Side-chain swaps in a nanobody against the UPF0122 protein M1R53_03190

The nanobody covers a largely helical surface of the UPF0122 protein M1R53_03190 from Eubacteriales. This surface brings the target's amino terminus together with helices and a loop from further along the chain, and it mixes aliphatic, aromatic and charged side chains. All structures and binding effects described here come from computational prediction, and none has been measured.

Target sequence: MKVLDDYIYIGRLLDFYGSLLTESESKSVDYYYNEDYSLTEIAELLSISRQAVSLNIKRAIDKLKSFEDALKLIEKFEKKKEDKEKLEIIFKGLSSCDDIDEIKGRIKEAEEIIKEM

Starting nanobody sequence: EVQLLESGGGLVQPGGSLRLSCAASGRTSSIHAMAWFRQAPGKERELVSEISPLDFINYADSVKGRFTISRDNSKNTLYLQMNSLKPEDTAVYYCNAVILRRGGAYHYWGQGTLVTVSS

Backbone model:
């Protein structure tokens, strides 16, 4: 479900960029995504309308997305994780390989991944 | 601890319309997403449409422009307006609600309502 994938993704945006928001910008979005409060509960906690809570969250999301658009920290993190996984597969394959030419080819693959990390 | 009851299914001709309803009860204020799924005979259950409490809405490509998801918070009811129905829309339609908790997503399902599109 895309709505749930987006929910998780916004939590990641908060992890990487939440410190770039002011307290007033982050209150509602933190309650919703980090504390799992409902929009109604947040409205009661902050003494504002449910509509204002929803608007504040949407604005915070847009700002968090603009940080990722500019800085790409999540994208870079995921690329490094993917490269690490590729390296782990290569090295595990080497432990069971007896062909010297295949071993040399696998080492060359690993060197190319490390060069781009 | 969420109960879902679908209604509004039936037999309809191609090009016709139906409106599905899903009444939710229990801990409905904790719901993080609601959706319509469908399962045609011999196929896997597939997402049709979804909506969040922030009104983020998505549709499967096969139903865009024909189906409209909506909700009435005062009645705790989810709707699916289905227009321009086709034989390939024939399926059992399920209401789904999701609550996020420690340890993952908890899905609640209705019993389903049958939609048959046939001449």

Residues are numbered sequentially along each chain, not by an antibody scheme. Each trial makes one or more swaps in the template, meaning the best design so far, and is judged against it. CDR1, CDR2 and CDR3 are the binder's variable loops.

Trial 1 makes the swap A33Y in CDR1, which is predicted to be severely damaging. Binder Ala33 only grazes target Met1, Val3 and Leu4, and with tyrosine in its place no reliable complex is modelled. A likely reason is that the space beside the target's amino terminus admits a methyl group but not an aromatic ring.

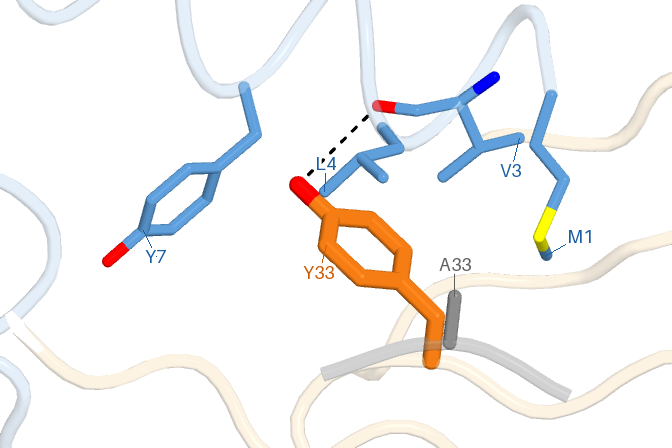
The A33Y swap beside target Met1, Val3, Leu4 and Tyr7, with the old side chain in gray, the new one in orange and target residues in blue. Only one of the repeated predictions is pictured each time, with dashes for its possible hydrogen bonds; a bond that most other predictions lack is treated as absent in the text.

In trial 2, E50W+L54W+L100R is predicted to be strongly damaging. In the template's CDR2, Glu50 lies against target Met1, Lys2 and Val3 and hydrogen-bonds to the backbone of Lys2 and Val3. Binder Leu54 nestles among target Tyr32, Leu39, Ser54 and Ile57, with a backbone hydrogen bond to Lys58, while Leu100 in CDR3 rests on target Leu4 and Tyr7. The variant cannot be placed on the target with confidence. Added bulk, lost hydrogen bonds and a charge at a nonpolar contact could each contribute.

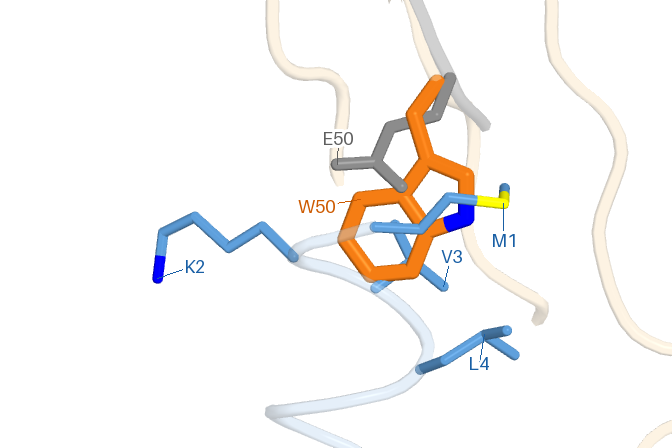
E50W near target Met1, Lys2, Val3 and Leu4, with the variant superposed on the template's pose.

Trial 3, S29H+E50V+L100D, is also predicted to be severely damaging. Ser29 in CDR1 only brushes target Ser38, so it has little to lose. Valine at binder position 50 cannot accept the glutamate's hydrogen bonds, and aspartate at position 100 would bring a carboxylate toward target Leu4 and Tyr7. No dependable binding mode emerges, and the effect cannot be assigned to any one swap.

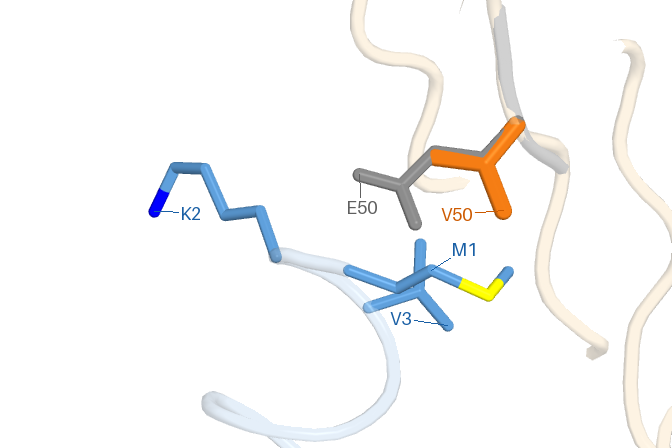
E50V near target Met1, Lys2 and Val3, with the variant overlaid on the template's pose.

Trial 4 tests L100V, which is predicted to be tolerated, with essentially no change. The shorter side chain keeps its contact with target Tyr7 and gives up the one with Leu4, suggesting that reaching Leu4 from this position matters little. The starting design remains the template.

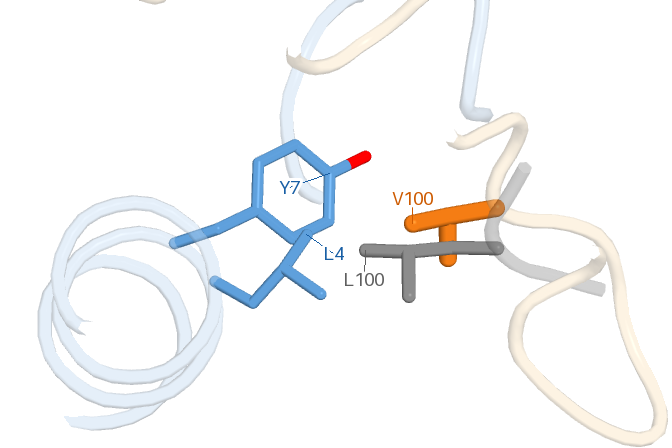
L100V alongside target Leu4 and Tyr7.

The CDR1 swap H32R, in trial 5, is predicted to be advantageous. Binder His32 touches and hydrogen-bonds to target Tyr7. The arginine instead lies along target Tyr32 and Asp36 and hydrogen-bonds to the backbone of Asp36 and Tyr37. Its length and its guanidinium group plausibly suit the carbonyl oxygens of this acidic stretch. Elsewhere, binder Ala33 gains contact with target Val3, and binder Leu54 with target Tyr33. H32R enters the template.

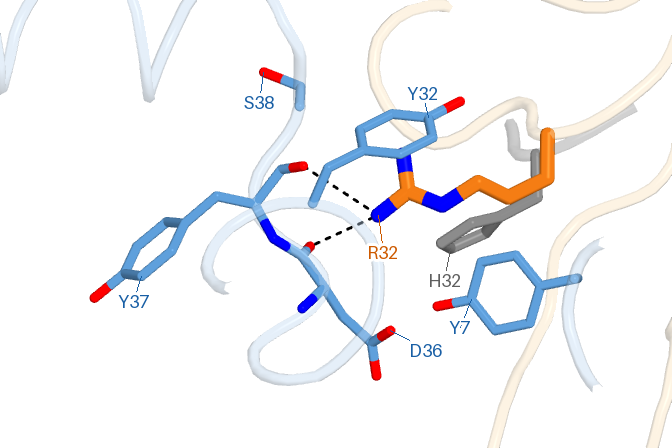
H32R among target Tyr7, Tyr32, Asp36, Tyr37 and Ser38.

In trial 6, L54M is predicted to be damaging. Like the leucine, the methionine touches target Tyr32, Tyr33, Leu39, Ser54 and Ile57 and keeps the backbone hydrogen bond to Lys58, so the contacts do not explain the result. One possibility is that a flexible, unbranched chain fills the site less snugly.

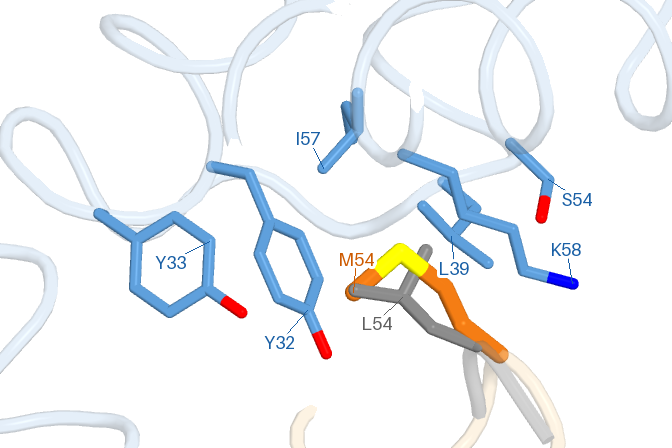
L54M surrounded by target Tyr32, Tyr33, Leu39, Ser54, Ile57 and Lys58.

Trial 7 introduces F56L in CDR2, a swap predicted to be damaging. The template's Phe56 rests against target Ile61, whereas the leucine loses that contact and merely skims target Val3. Nearby, binder Leu54 loses touch with target Tyr33. The aromatic ring appears to supply reach and nonpolar surface that leucine lacks.

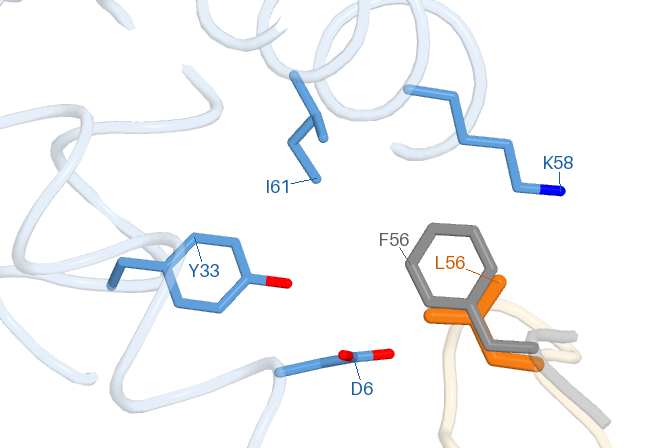
F56L with target Asp6, Tyr33, Lys58 and Ile61.

For trial 8, the CDR2 swap P53D is predicted to be advantageous. In the current template, Pro53 makes only glancing contact with target Tyr32, Leu39 and Arg50. The aspartate sits against target Tyr32 and Leu39 and hydrogen-bonds to Tyr32, whose hydroxyl is a natural partner for a carboxylate. This gain seems to outweigh the losses elsewhere, as binder Arg32 lets go of target Asp36 and binder Glu50 no longer presses against target Val3. The template now carries H32R+P53D.

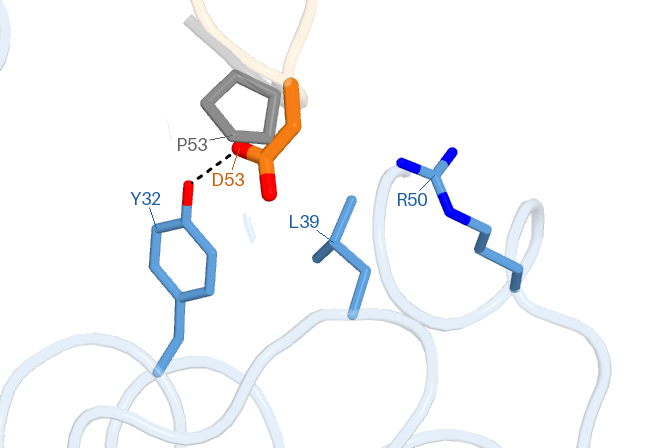
P53D next to target Tyr32, Leu39 and Arg50.

Trial 9 alters CDR3 with V98I+L100I+R102G, and the combination is predicted to be advantageous. Binder Val98 touches only target Met1 in this template, and the larger isoleucine also reaches Leu4. Binder Ile100 keeps the leucine's contact with target Tyr7 and adds Asp36. At binder position 102, the arginine's salt bridge to target Glu35 gives way to a hydrogen bond from the glycine backbone to target Asp36. Binder Arg101 gains a salt bridge to target Glu41, while binder Arg32 loses its hydrogen bond to the backbone of target Tyr37. Fuller packing and a more pliable loop may both help, but no swap can be credited separately. All three join the template.

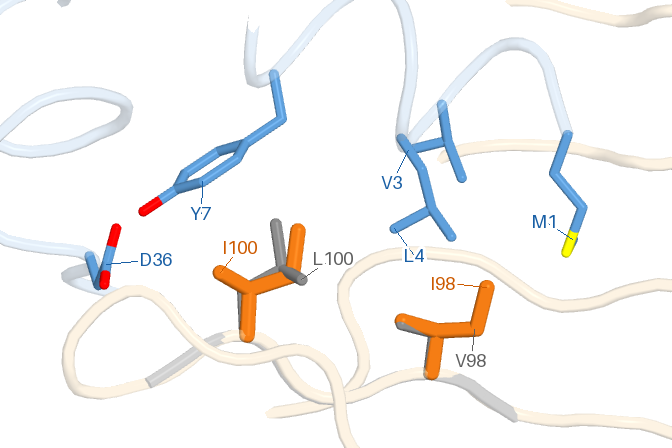
L100I and V98I with target Met1, Val3, Leu4, Tyr7 and Asp36.

In trial 10, S29D+I98V+I100P is predicted to be damaging. Binder Asp29 hydrogen-bonds to target Ser38 and Thr40, which the serine scarcely reaches, and binder Val98 still touches target Met1 and Leu4. The proline, however, keeps target Asp36 but loses Tyr7. Contacts also shift elsewhere: binder Arg32 gains target Leu4 and the backbone of Tyr37, binder Ala33 moves from target Val3 to Leu4, and the framework residues Phe37 and Leu47 release target Met1. The new polar contacts apparently fail to repay the lost packing.

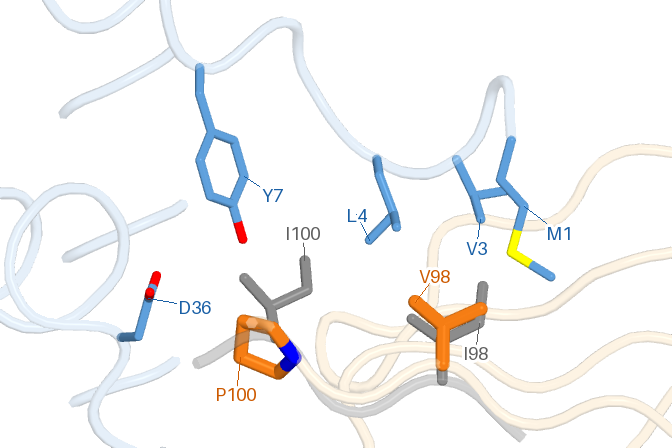
I98V and I100P with target Met1, Val3, Leu4, Tyr7 and Asp36.

Trial 11 makes I100P alone, which is predicted to be severely damaging. The proline again loses target Tyr7. In addition, binder Arg101 loses its salt bridge to target Glu41, and binder Gly102 and Gly103 lose their backbone hydrogen bonds to target Asp36. Regained contacts from binder Arg32 to target Tyr37 and from binder Glu50 to target Val3 do not compensate. Proline restricts the backbone and probably distorts this part of CDR3. The milder outcome of trial 10 suggests that S29D, I98V or both soften its effect.

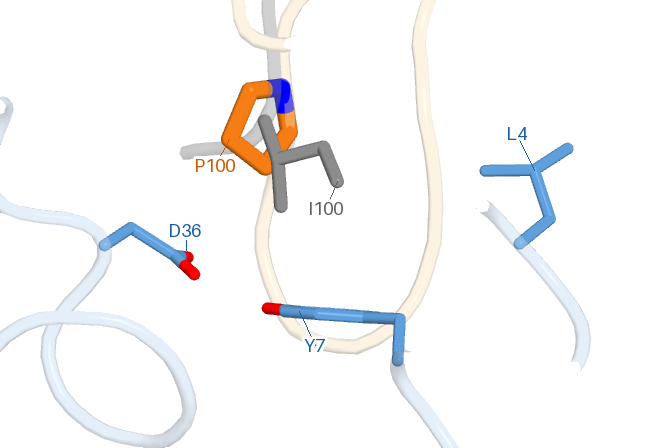
I100P beside target Leu4, Tyr7 and Asp36.

R32G, the swap in trial 12, is predicted to be damaging. The template's arginine lies against target Tyr32 and hydrogen-bonds to its backbone, whereas glycine hardly meets that residue. Binder Ile100 picks up target Leu4, but this does not make up the loss. Together with trial 5, the result points to a benefit from a long hydrogen-bond donor at this position.

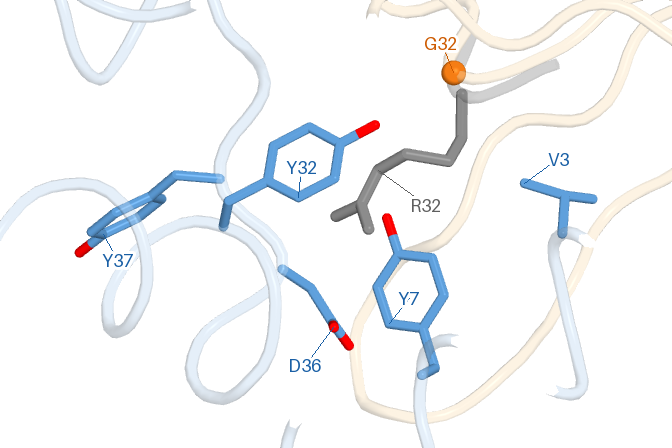
R32G with target Val3, Tyr7, Tyr32, Asp36 and Tyr37.

Trial 13 tests L54F, and it is predicted to be strongly damaging. The ring retains the leucine's neighbours, target Tyr32, Leu39, Ser54 and Ile57, and touches Lys58, but the backbone hydrogen bond to Lys58 disappears. Binder Asp53 loses its packing against target Tyr32 and forms a salt bridge with target Arg50. New contacts also link binder Ser29 to target Ser38 and binder Phe56 to target Lys2. The larger side chain probably pushes CDR2 out of position, so the added contacts need not mean a better fit.

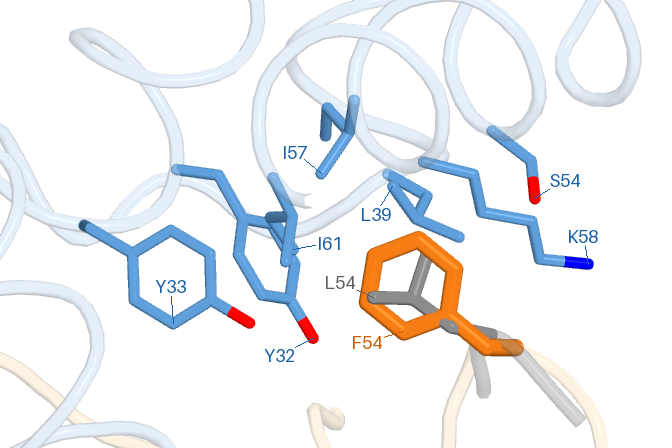
L54F among target Tyr32, Tyr33, Leu39, Ser54, Ile57, Lys58 and Ile61.

In trial 14, E50I is predicted to be severely damaging. Binder Glu50 lies against target Met1 and Lys2 and hydrogen-bonds to the backbone of Lys2 and Val3. With isoleucine, the nanobody is modelled in a different pose, where the new side chain meets target Leu20 and Leu71. Backbone amides at the start of a helix lack partners within it, and a carboxylate suits them well. Removing that interaction likely frees the binder from its original placement, which fits the losses in trials 2 and 3, where Glu50 is also replaced.

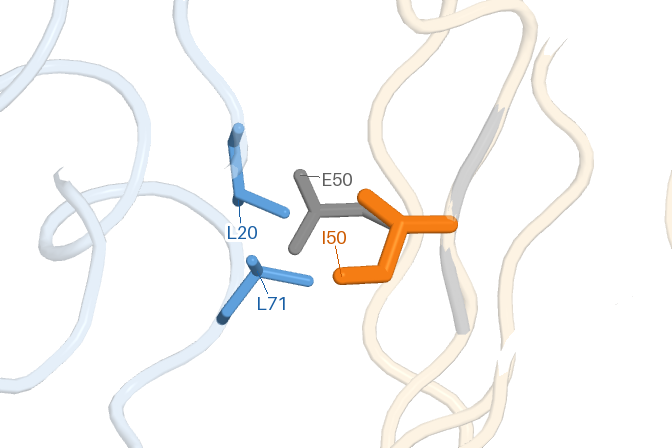
E50I with target Leu20 and Leu71, with the template binder superposed on the variant's pose.

Trial 15 places A105P in CDR3, where it is predicted to be damaging. The alanine only grazes target Leu4, and the proline has no consistent target contact. Binder Arg32 gains hydrogen bonds to the backbone of target Asp36 and Tyr37, but binder Ala33 loses target Val3, and binder Phe37 and Leu47 lose target Met1. The harm is probably indirect, with an altered loop shape loosening the fit around the target's amino terminus.

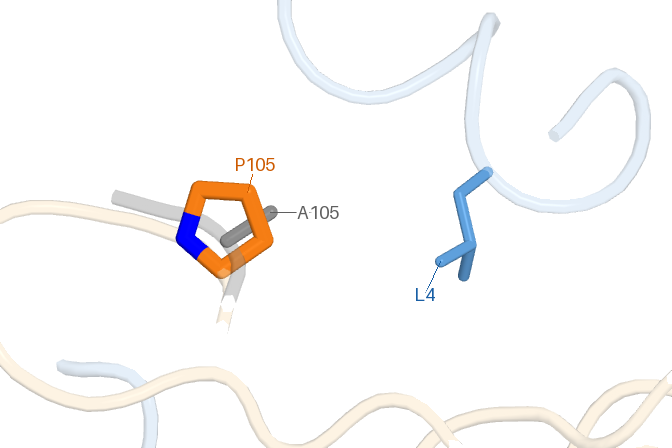
A105P near target Leu4.

Trial 16, I98L, is predicted to be tolerated, with no clear gain or loss. Leucine touches target Met1 and Leu4 just as isoleucine does, and binder Ile100 gains contact with Leu4. The site seems to accept either aliphatic shape, and the template keeps Ile98.

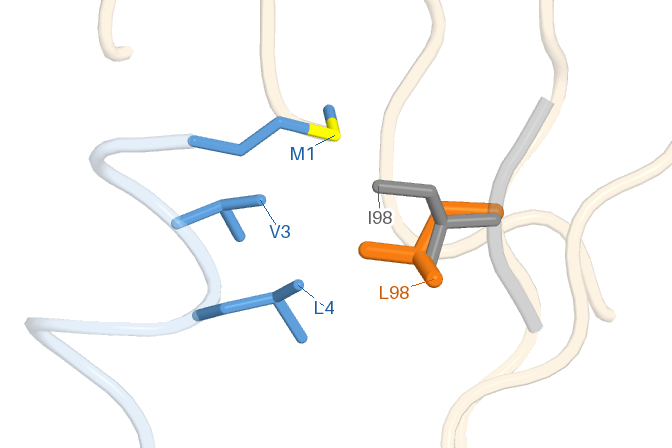
I98L alongside target Met1, Val3 and Leu4.

The best design overall is the template from trial 9, which carries H32R+P53D+V98I+L100I+R102G. It is predicted to bind far better than the starting nanobody, and its interface is modelled with confidence.

Final nanobody sequence: EVQLLESGGGLVQPGGSLRLSCAASGRTSSIRAMAWFRQAPGKERELVSEISDLDFINYADSVKGRFTISRDNSKNTLYLQMNSLKPEDTAVYYCNAIIIRGGGAYHYWGQGTLVTVSS

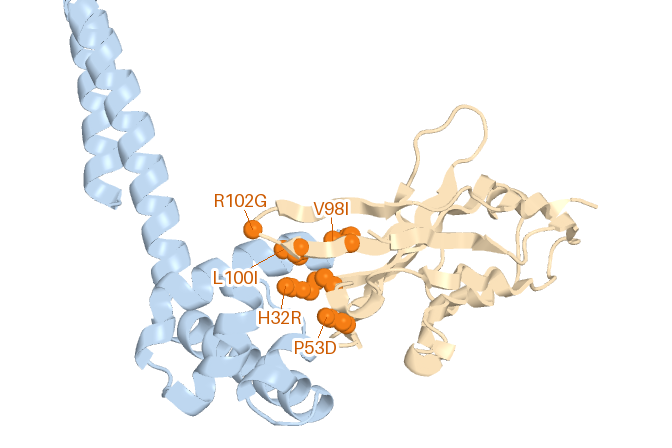
The whole final complex, with the target in pale blue, the binder in pale orange and the side chains that differ from the start as orange spheres.

The predictions favor a binder that cradles the target's amino terminus while gripping the region around target Tyr32 and Asp36. At the terminus, they favor glutamate at binder position 50 to hydrogen-bond to the target backbone, a small residue at 33, and nonpolar cover for target Met1 from binder Phe37, Leu47 and an isoleucine or leucine at 98. Around target Tyr32, they favor arginine at binder position 32, aspartate at 53 and leucine at 54, with phenylalanine at 56 reaching target Ile61. In CDR3, the favored arrangement has a branched aliphatic residue at 100 against target Tyr7, binder Arg101 paired with target Glu41, and the backbone of binder Gly102 and Gly103 bonded to target Asp36, although the gain in this loop is seen only for swaps made together. The predictions disfavor replacing the carboxylate at binder position 50, aromatic bulk at 33 or 54, methionine at 54, smaller side chains at 32 or 56, and proline at 100 or 105.